The target is a sigma-70 family RNA polymerase sigma factor from Streptomyces, possibly a single domain of it.

Target sequence: MTDAIDALGEVADPKQRAGDLSELLDKWPEQHARVRAMRRTAFEELNEQGMTYRQIAAEFQLSVARVGQIMTGVTNPRTQKNPPPKKRATGKADDSSAE

Starting binder sequence: SSLSPSLQMLVFMSMFRVQDRIEGGEEVDEAVIEAEIRRVFSANPEAVREASRAAGGASDESLIRLTKEFALEVVRRMAQ

Predicted complex (target, then binder):
């Protein structure tokens, strides 16, 4: 146990660990955007091949609304604690300003 | 970076899944983050074994704990 922790010592060393965290997190937005774009492109190809948004959602265990967000490339930053009543049946997950 | 390629992959996959939940409107706390990480580790046992070896035999729990540090920081950055 101690030997395994010592082998992680370079990673467990606070300066090294902070450096590794900073480096990875600096790369993260670009890598995330690339992977997100690749998934969007794959979904677009599936849709062009005949899969509906609903079929894509079912295949990848997502909501239909989430598939719509992915296909438009829009990130939904909505985290308001008082969500508007969804029963209005108004369009895509973007409840614009319920508060 | 001093992180092995296998560990970087596990961290990136975990961070992607966590960020994807947040972008989809879900509330994500530490328990959800840990569950996603464990799911990624369970799905990639070869990468976990290689990451453990590259880290001198580090346990799965140590690697999960480290991965959680990265994921928590992603959550913090998204909250800014």
């Amino acid at each position: 146990m101690t030997d395994a922790i010592d082998a992680l010592g370079e990673v467990a060393d606070p300066k090294q660990r902070a450096g590794d965290l900073s480096e990875l997190l600096d790369k993260w937005p670009e890598q995330h955007a690339r992977v997100r774009a690749m998934r969007r492109t794959a979904f677009e190809e599936l849709n062009e091949q005949g899969m509906t948004y609903r079929q894509i959602a079912a295949e990848f265990q997502l909501s239909v609304a989430r598939v719509g967000q992915i296909m438009t490339g829009v990130t939904n930053p909505r985290t308001q604690k008082n969500p508007p009543p969804k029963k209005r049946a108004t369009g895509k997950a973007d409840d614009s300003s319920a508060e | 970076s001093s992180l092995s390629p296998s560990l970087q992959m596990l961290v990136f996959m975990s961070m992607f899944r966590v960020q994807d939940r947040i972008e989809g409107g879900e509330e994500v706390d530490e328990a959800v983050i840990e569950a996603e990480i464990r799911r990624v580790f369970s799905a990639n046992p070869e990468a976990v074994r290689e990451a453990s070896r590259a880290a001198g035999g580090a346990s799965d729990e140590s690697l999960i704990r480290l991965t959680k540090e990265f994921a928590l920081e992603v959550v913090r950055r998204m909250a800014q």

Every structure and every change in binding described here is a computed prediction, not a measurement.

Problem: What is the expected affinity change for F16N, relative to the reference (the best design so far, here the starting binder)?

Solution: None to speak of. The binder's F16, in helix 1, lies against target H32, V35, R36 and R39, while the smaller, polar asparagine reaches only V35. Elsewhere, binder Q8 and F12 pick up target K27 and binder F70 leaves target D20 and L21, so gains may offset losses. The starting binder remains the reference.

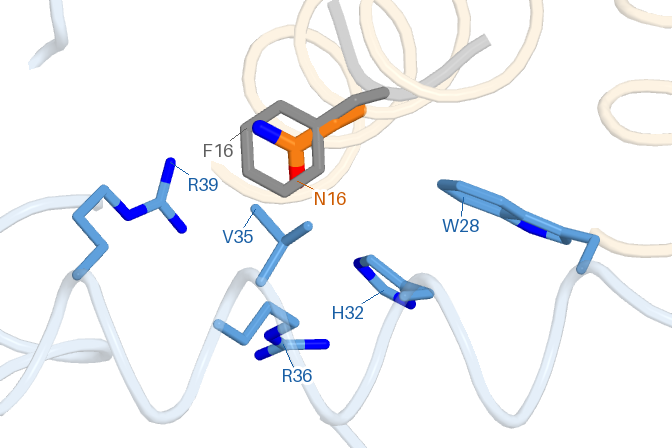
F16N beside target W28, H32, V35, R36 and R39, with the old side chain gray, the new one orange and target residues blue. Dashes in these pictures mark polar contacts in a single prediction; only those that persist from model to model count as bonds in the text.

Problem: Is the binder predicted to bind the target better with S1P?

Solution: No, worse. The binder's N-terminal serine only grazes target D20 and E23, yet the proline variant cannot be placed reliably on the target. Such light contacts do not explain the loss.

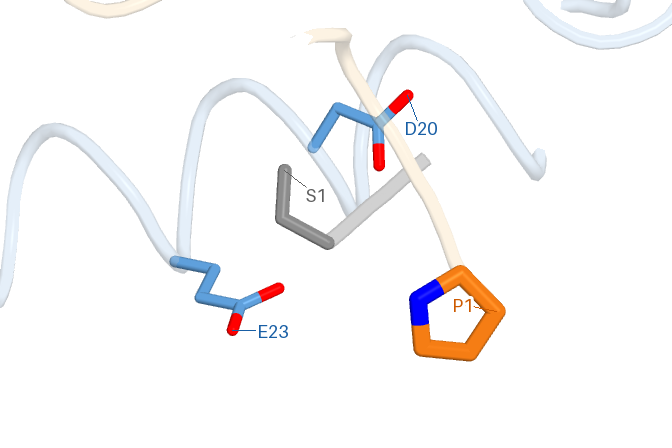
S1P, laid onto the reference pose, near target D20 and E23.

Problem: How does S2R/V11Q/F16M affect the computed favourability of binding?

Solution: It goes down. In the reference, binder S2 hydrogen-bonds to target Q16 and D20, binder V11 rests on target L24, and binder F16 covers the patch around target V35. The variant's placement is uncertain. A bulky arginine or a polar glutamine could disturb these contacts, but the step isolates no cause.

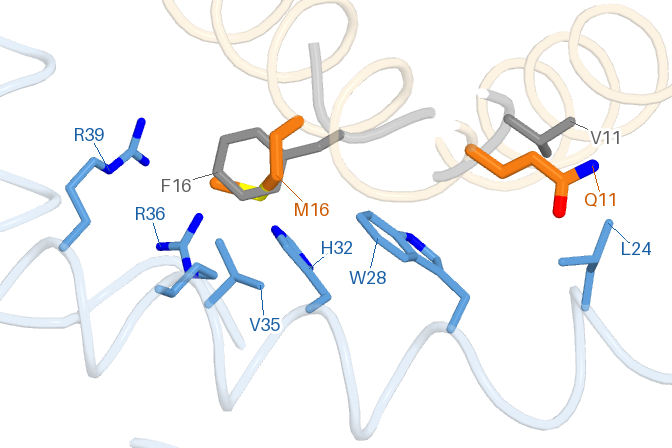
F16M and V11Q with target L24, W28, H32, V35, R36 and R39.

Problem: Only variants predicted to improve binding are kept. Does F12H/E23N/E73D qualify?

Solution: It doesn't; predicted binding falls sharply, and no dependable pose emerges. Binder F12 normally sits against target L24, W28 and Q31, binder E23 forms salt bridges with target R36 and R66, and binder E73 leans on target L25. A more polar ring, a lost charge and a shorter side chain could each contribute.

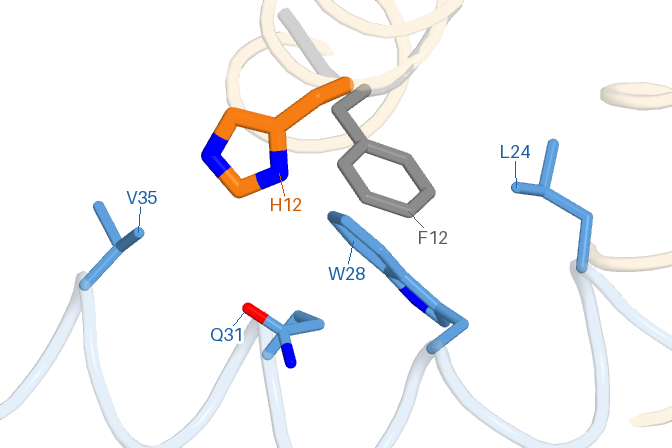
F12H, laid onto the reference pose, with target L24, W28, Q31 and V35.

Problem: Does E23D compromise predicted binding relative to the reference?

Solution: No, it matches it. The shorter aspartate in binder helix 1 gives up the salt bridges to target R36 and R66 and only brushes them. Binder M15 gains target L24, and binder D20 gains a backbone hydrogen bond with target R66. These may compensate, or the bridges may be worth little. The reference keeps E23.

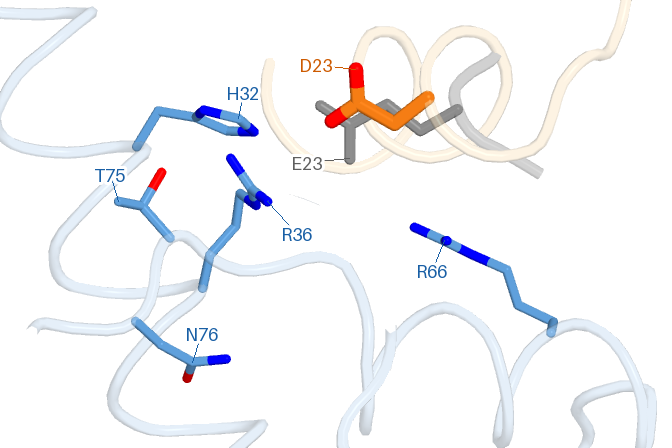
E23D among target H32, R36, R66, T75 and N76.

Problem: What affinity change is expected for I22A/E23Y/A55Q?

Solution: A decrease. Binder Y23 lies against target R66 but lacks the charge for a salt bridge. Binder position 22 has no lasting contact either way, and Q55 in helix 3, like the alanine before it, only skims the target near A7 and L8. Losing the acid beside the target's arginines may matter, though it is not tested alone.

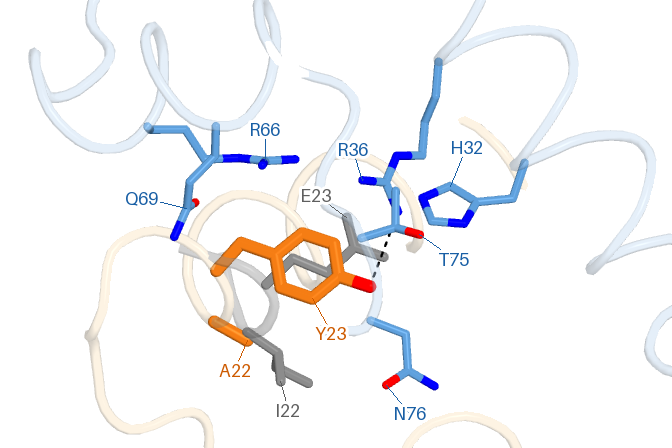
E23Y and I22A with target H32, R36, R66, Q69, T75 and N76.

Problem: Does the binder bind better in the model with L3S?

Solution: No, worse. Binder L3, in the N-terminal loop, nestles against target D20 and L24. With serine the pose becomes uncertain, which suggests that the loop needs a sizeable nonpolar side chain to hold it against the target helix.

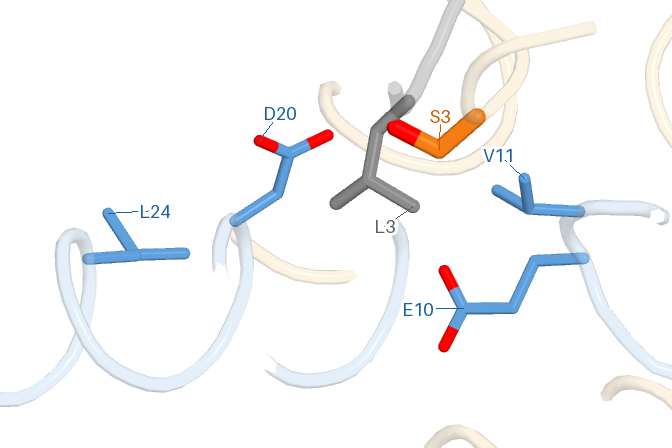
L3S near target E10, V11, D20 and L24.

Problem: How is the predicted favourability of binding affected by M15V/E23Y/F70W?

Solution: It goes down, and the variant has no reliable placement. In the reference, binder M15 touches target W28, and binder F70 in helix 4 covers target D20, L21 and L24. Valine may fall short, tryptophan may crowd, and tyrosine again removes the acid at binder position 23; their effects cannot be separated.

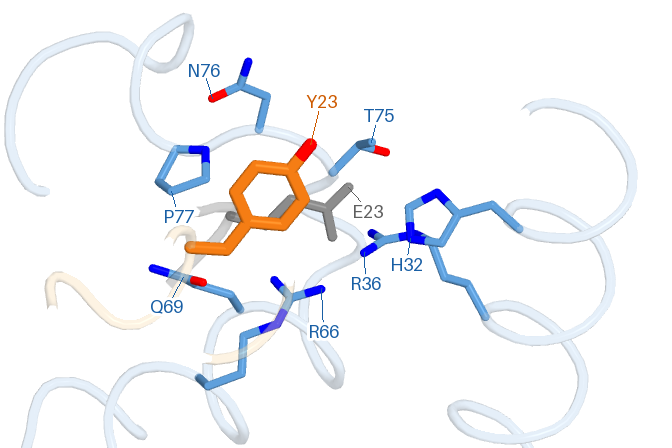
E23Y with target H32, R36, R66, Q69, T75, N76 and P77.

Problem: Does S1K qualify as a predicted improvement?

Solution: It doesn't; modelled binding goes down. A lysine at the binder's N-terminus might seem suited to target D20 and E23, but no trustworthy pose results. As with proline, the serine's faint contacts offer no explanation.

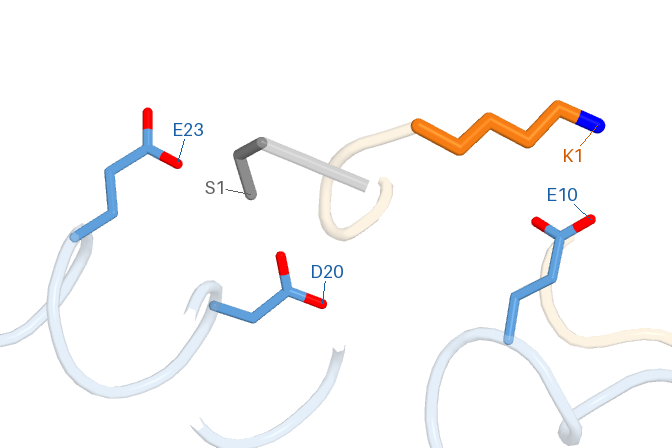
S1K, laid onto the reference pose, near target E10, D20 and E23.

Problem: Is F12V expected to compromise binding?

Solution: Yes, it compromises it. Valine in binder helix 1 keeps target W28 but loses L24 and Q31. Since it is still hydrophobic, the likely shortcoming is size: the phenylalanine ring spans a surface that valine cannot.

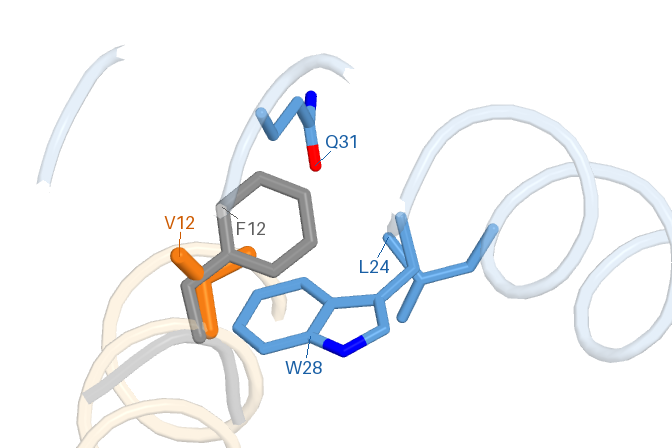
F12V against target L24, W28 and Q31.

Problem: What is the expected affinity change for the A55W variant?

Solution: A large increase. Alanine in binder helix 3 hardly reaches the target. In a shifted pose, tryptophan lies against target V11 and R17 and hydrogen-bonds to target D20. The indole offers both a broad face and an NH donor, which probably suits this mixed nonpolar and charged patch. Binder Q8 and F12 also gain target K27, but they do so with the neutral F16N too. A55W becomes the reference.

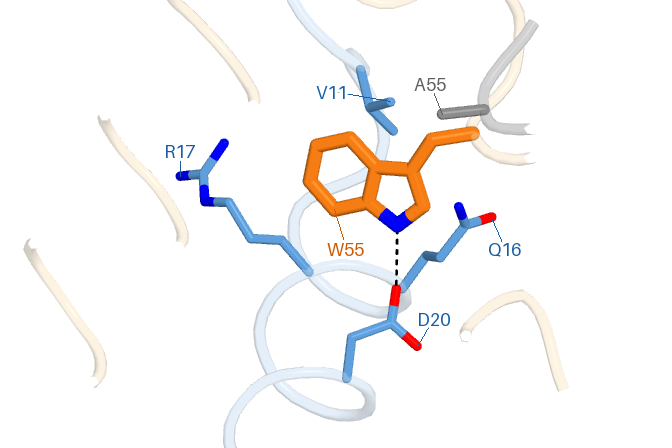
A55W with target V11, Q16, R17 and D20, the old binder laid onto the new pose.

Problem: Is binding predicted to be better with V11M?

Solution: No, much worse. Binder V11 in helix 1 rests on target L24, whereas methionine contacts target L21. The pose moves, and despite new polar contacts with target H32 and D26, those with target E23 and K27 disappear. The longer side chain seems to push the binder out of its fit.

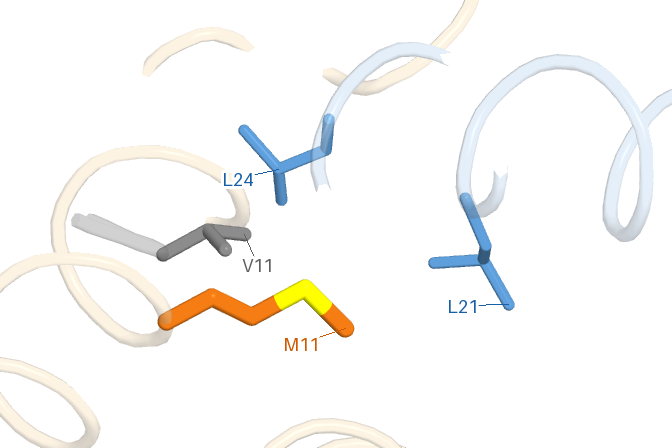
V11M beside target L21 and L24.

Problem: What does A58G/L66G/R77E do to the computed favourability of binding?

Solution: It goes down steeply. In binder helix 4, L66 loses target L21 and R77 loses target L25, and the pose changes. Binder loop position 58 is out of steady contact before and after. Stripping cover from these target leucines is a plausible cause, and glycine may also loosen the helix.

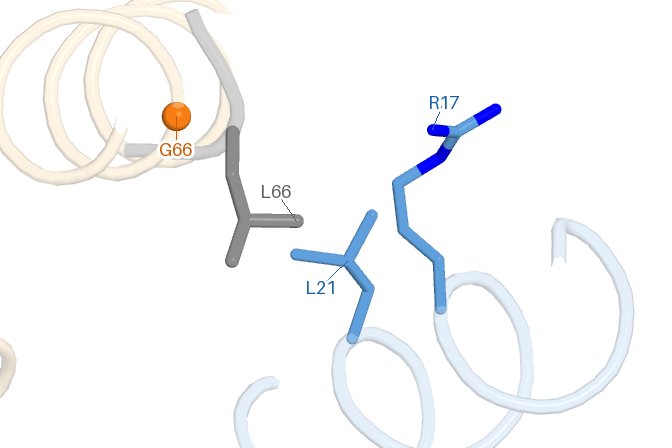
L66G near target R17 and L21.

Problem: If only predicted gains are kept, does L66M qualify?

Solution: It doesn't; predicted binding is flat. Methionine in binder helix 4 keeps the contact with target L21 and adds L24. One nonpolar side chain apparently serves as well as the other, so L66 stays.

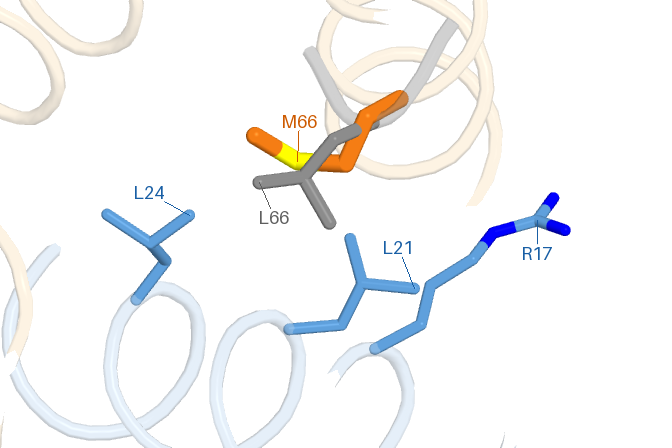
L66M with target R17, L21 and L24.

Problem: Does L3I/A54Y/L66E compromise modelled binding relative to the reference?

Solution: No, it's an improvement. Binder I3 keeps leucine's contacts with target D20, E23 and L24, and binder E66 still touches target L21, presumably through its methylene groups. Binder Y54, where alanine had no steady contact, rests on target D20 and hydrogen-bonds to it. As the pose shifts, binder W55 gains target L21 and binder Q8 trades target K27 for L24. Tyrosine is a tempting explanation, but nothing isolates it. All three substitutions join A55W in the reference.

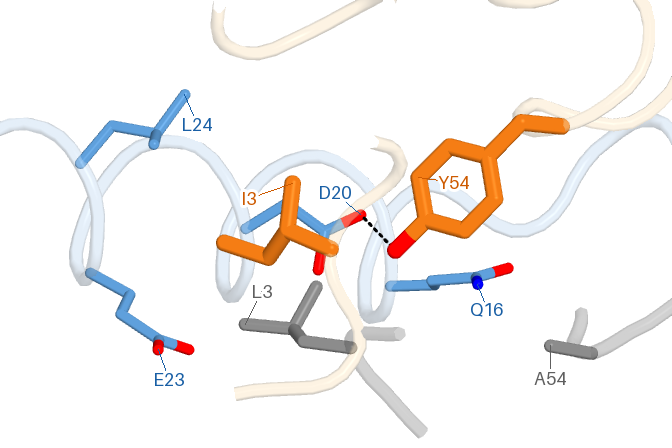
L3I and A54Y with target Q16, D20, E23 and L24.

Problem: What affinity change is expected for Q19Y/I22V/E26G?

Solution: A large decrease. Binder Q19 in helix 1 hydrogen-bonds to target W28 and touches H32. Tyrosine touches both but loses the hydrogen bond, and the pose shifts. Binder V22 loses a faint contact with target T79, while binder loop position 26 remains clear of the target. The lost bond is a candidate cause.

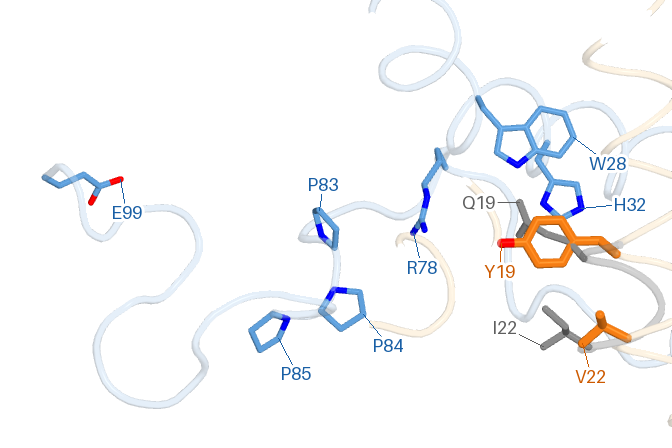
Q19Y and I22V with target W28, H32, R78, P83, P84, P85 and E99.

Problem: Does Q19R/E26K/E66G make the binder bind better in the prediction?

Solution: No, much worse. Binder R19 also lies against target W28 and H32 without the hydrogen bond. Binder G66 scarcely reaches target L21, binder K26 makes no steady contact, and binder F16 loses target W28 as the pose moves. This again suggests a role for the glutamine, though accompanying substitutions cloud both tests.

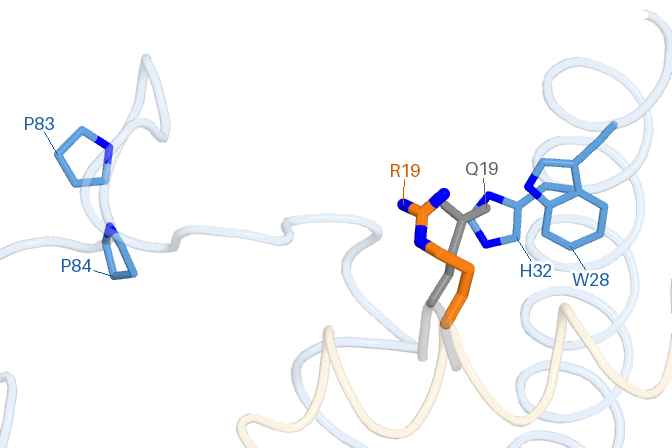
Q19R with target W28, H32, P83 and P84.

Problem: On the present reference, how does V11M affect the predicted favourability of binding?

Solution: It goes down. Binder position 11 again swaps target L24 for L21, and the pose shifts. Binder S2 gains hydrogen bonds to target D20, but binder Y54 loses its hold on that residue. A loss in both backgrounds suggests that this spot suits a compact side chain.

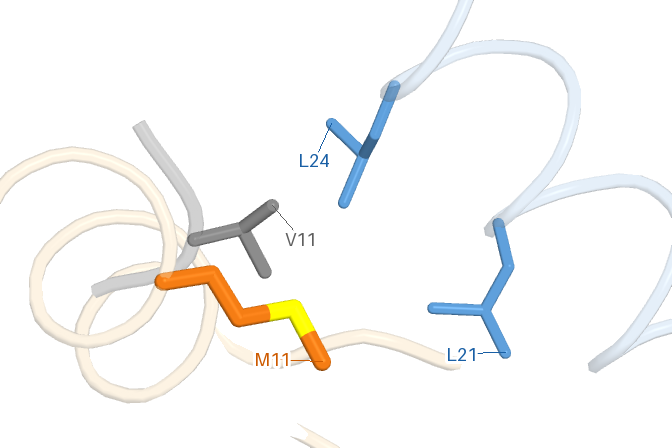
V11M in the newer reference, beside target L21 and L24.

Problem: Does E27P qualify as an expected gain in binding?

Solution: It doesn't; predicted binding is flat. The pose shifts, but neither glutamate nor proline in this binder loop makes lasting contact with the target, which fits the neutral result. The reference keeps E27.

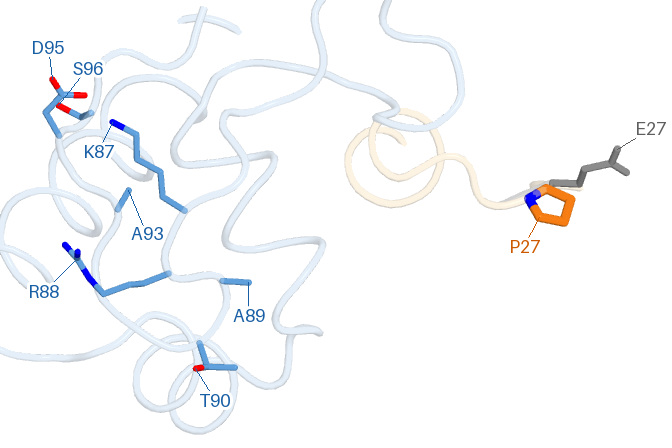
E27P with target K87, R88, A89, T90, A93, D95 and S96.

The best design overall is L3I/A54Y/A55W/L66E. It is predicted to bind far better than the starting binder, and its interface is modelled with confidence.

Final binder sequence: SSISPSLQMLVFMSMFRVQDRIEGGEEVDEAVIEAEIRRVFSANPEAVREASRYWGGASDESLIRETKEFALEVVRRMAQ

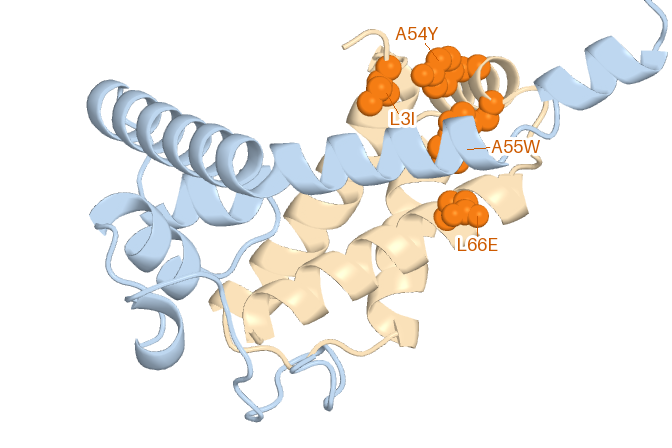
The final complex, with the target pale blue, the binder pale orange and the side chains that differ from the start as orange spheres.

The predictions favor a binder that covers target L21, L24, L25 and W28 with nonpolar surface. That means a branched hydrophobic residue at binder position 3, a compact valine at 11 and a large ring at 12, with M15, F70 and V74 alongside. Binder position 66 appears to accept varied side chains that reach target L21. The clearest gain is tryptophan at binder position 55, against target R17 and D20, and the best design adds tyrosine at 54 as a further hydrogen-bond partner for that aspartate.

On the polar side, the favored design keeps binder Q19 bonded to target W28, and binder acids D20 and E23 facing target R36, R39 and R66, though aspartate serves at 23. The predictions argue against shrinking binder positions 3 or 12, methionine at 11, and proline or lysine at 1. Less certainly, since they appear only in combinations, they disfavor glycine at 66, bulky replacements at 19 and loss of the charge at 23.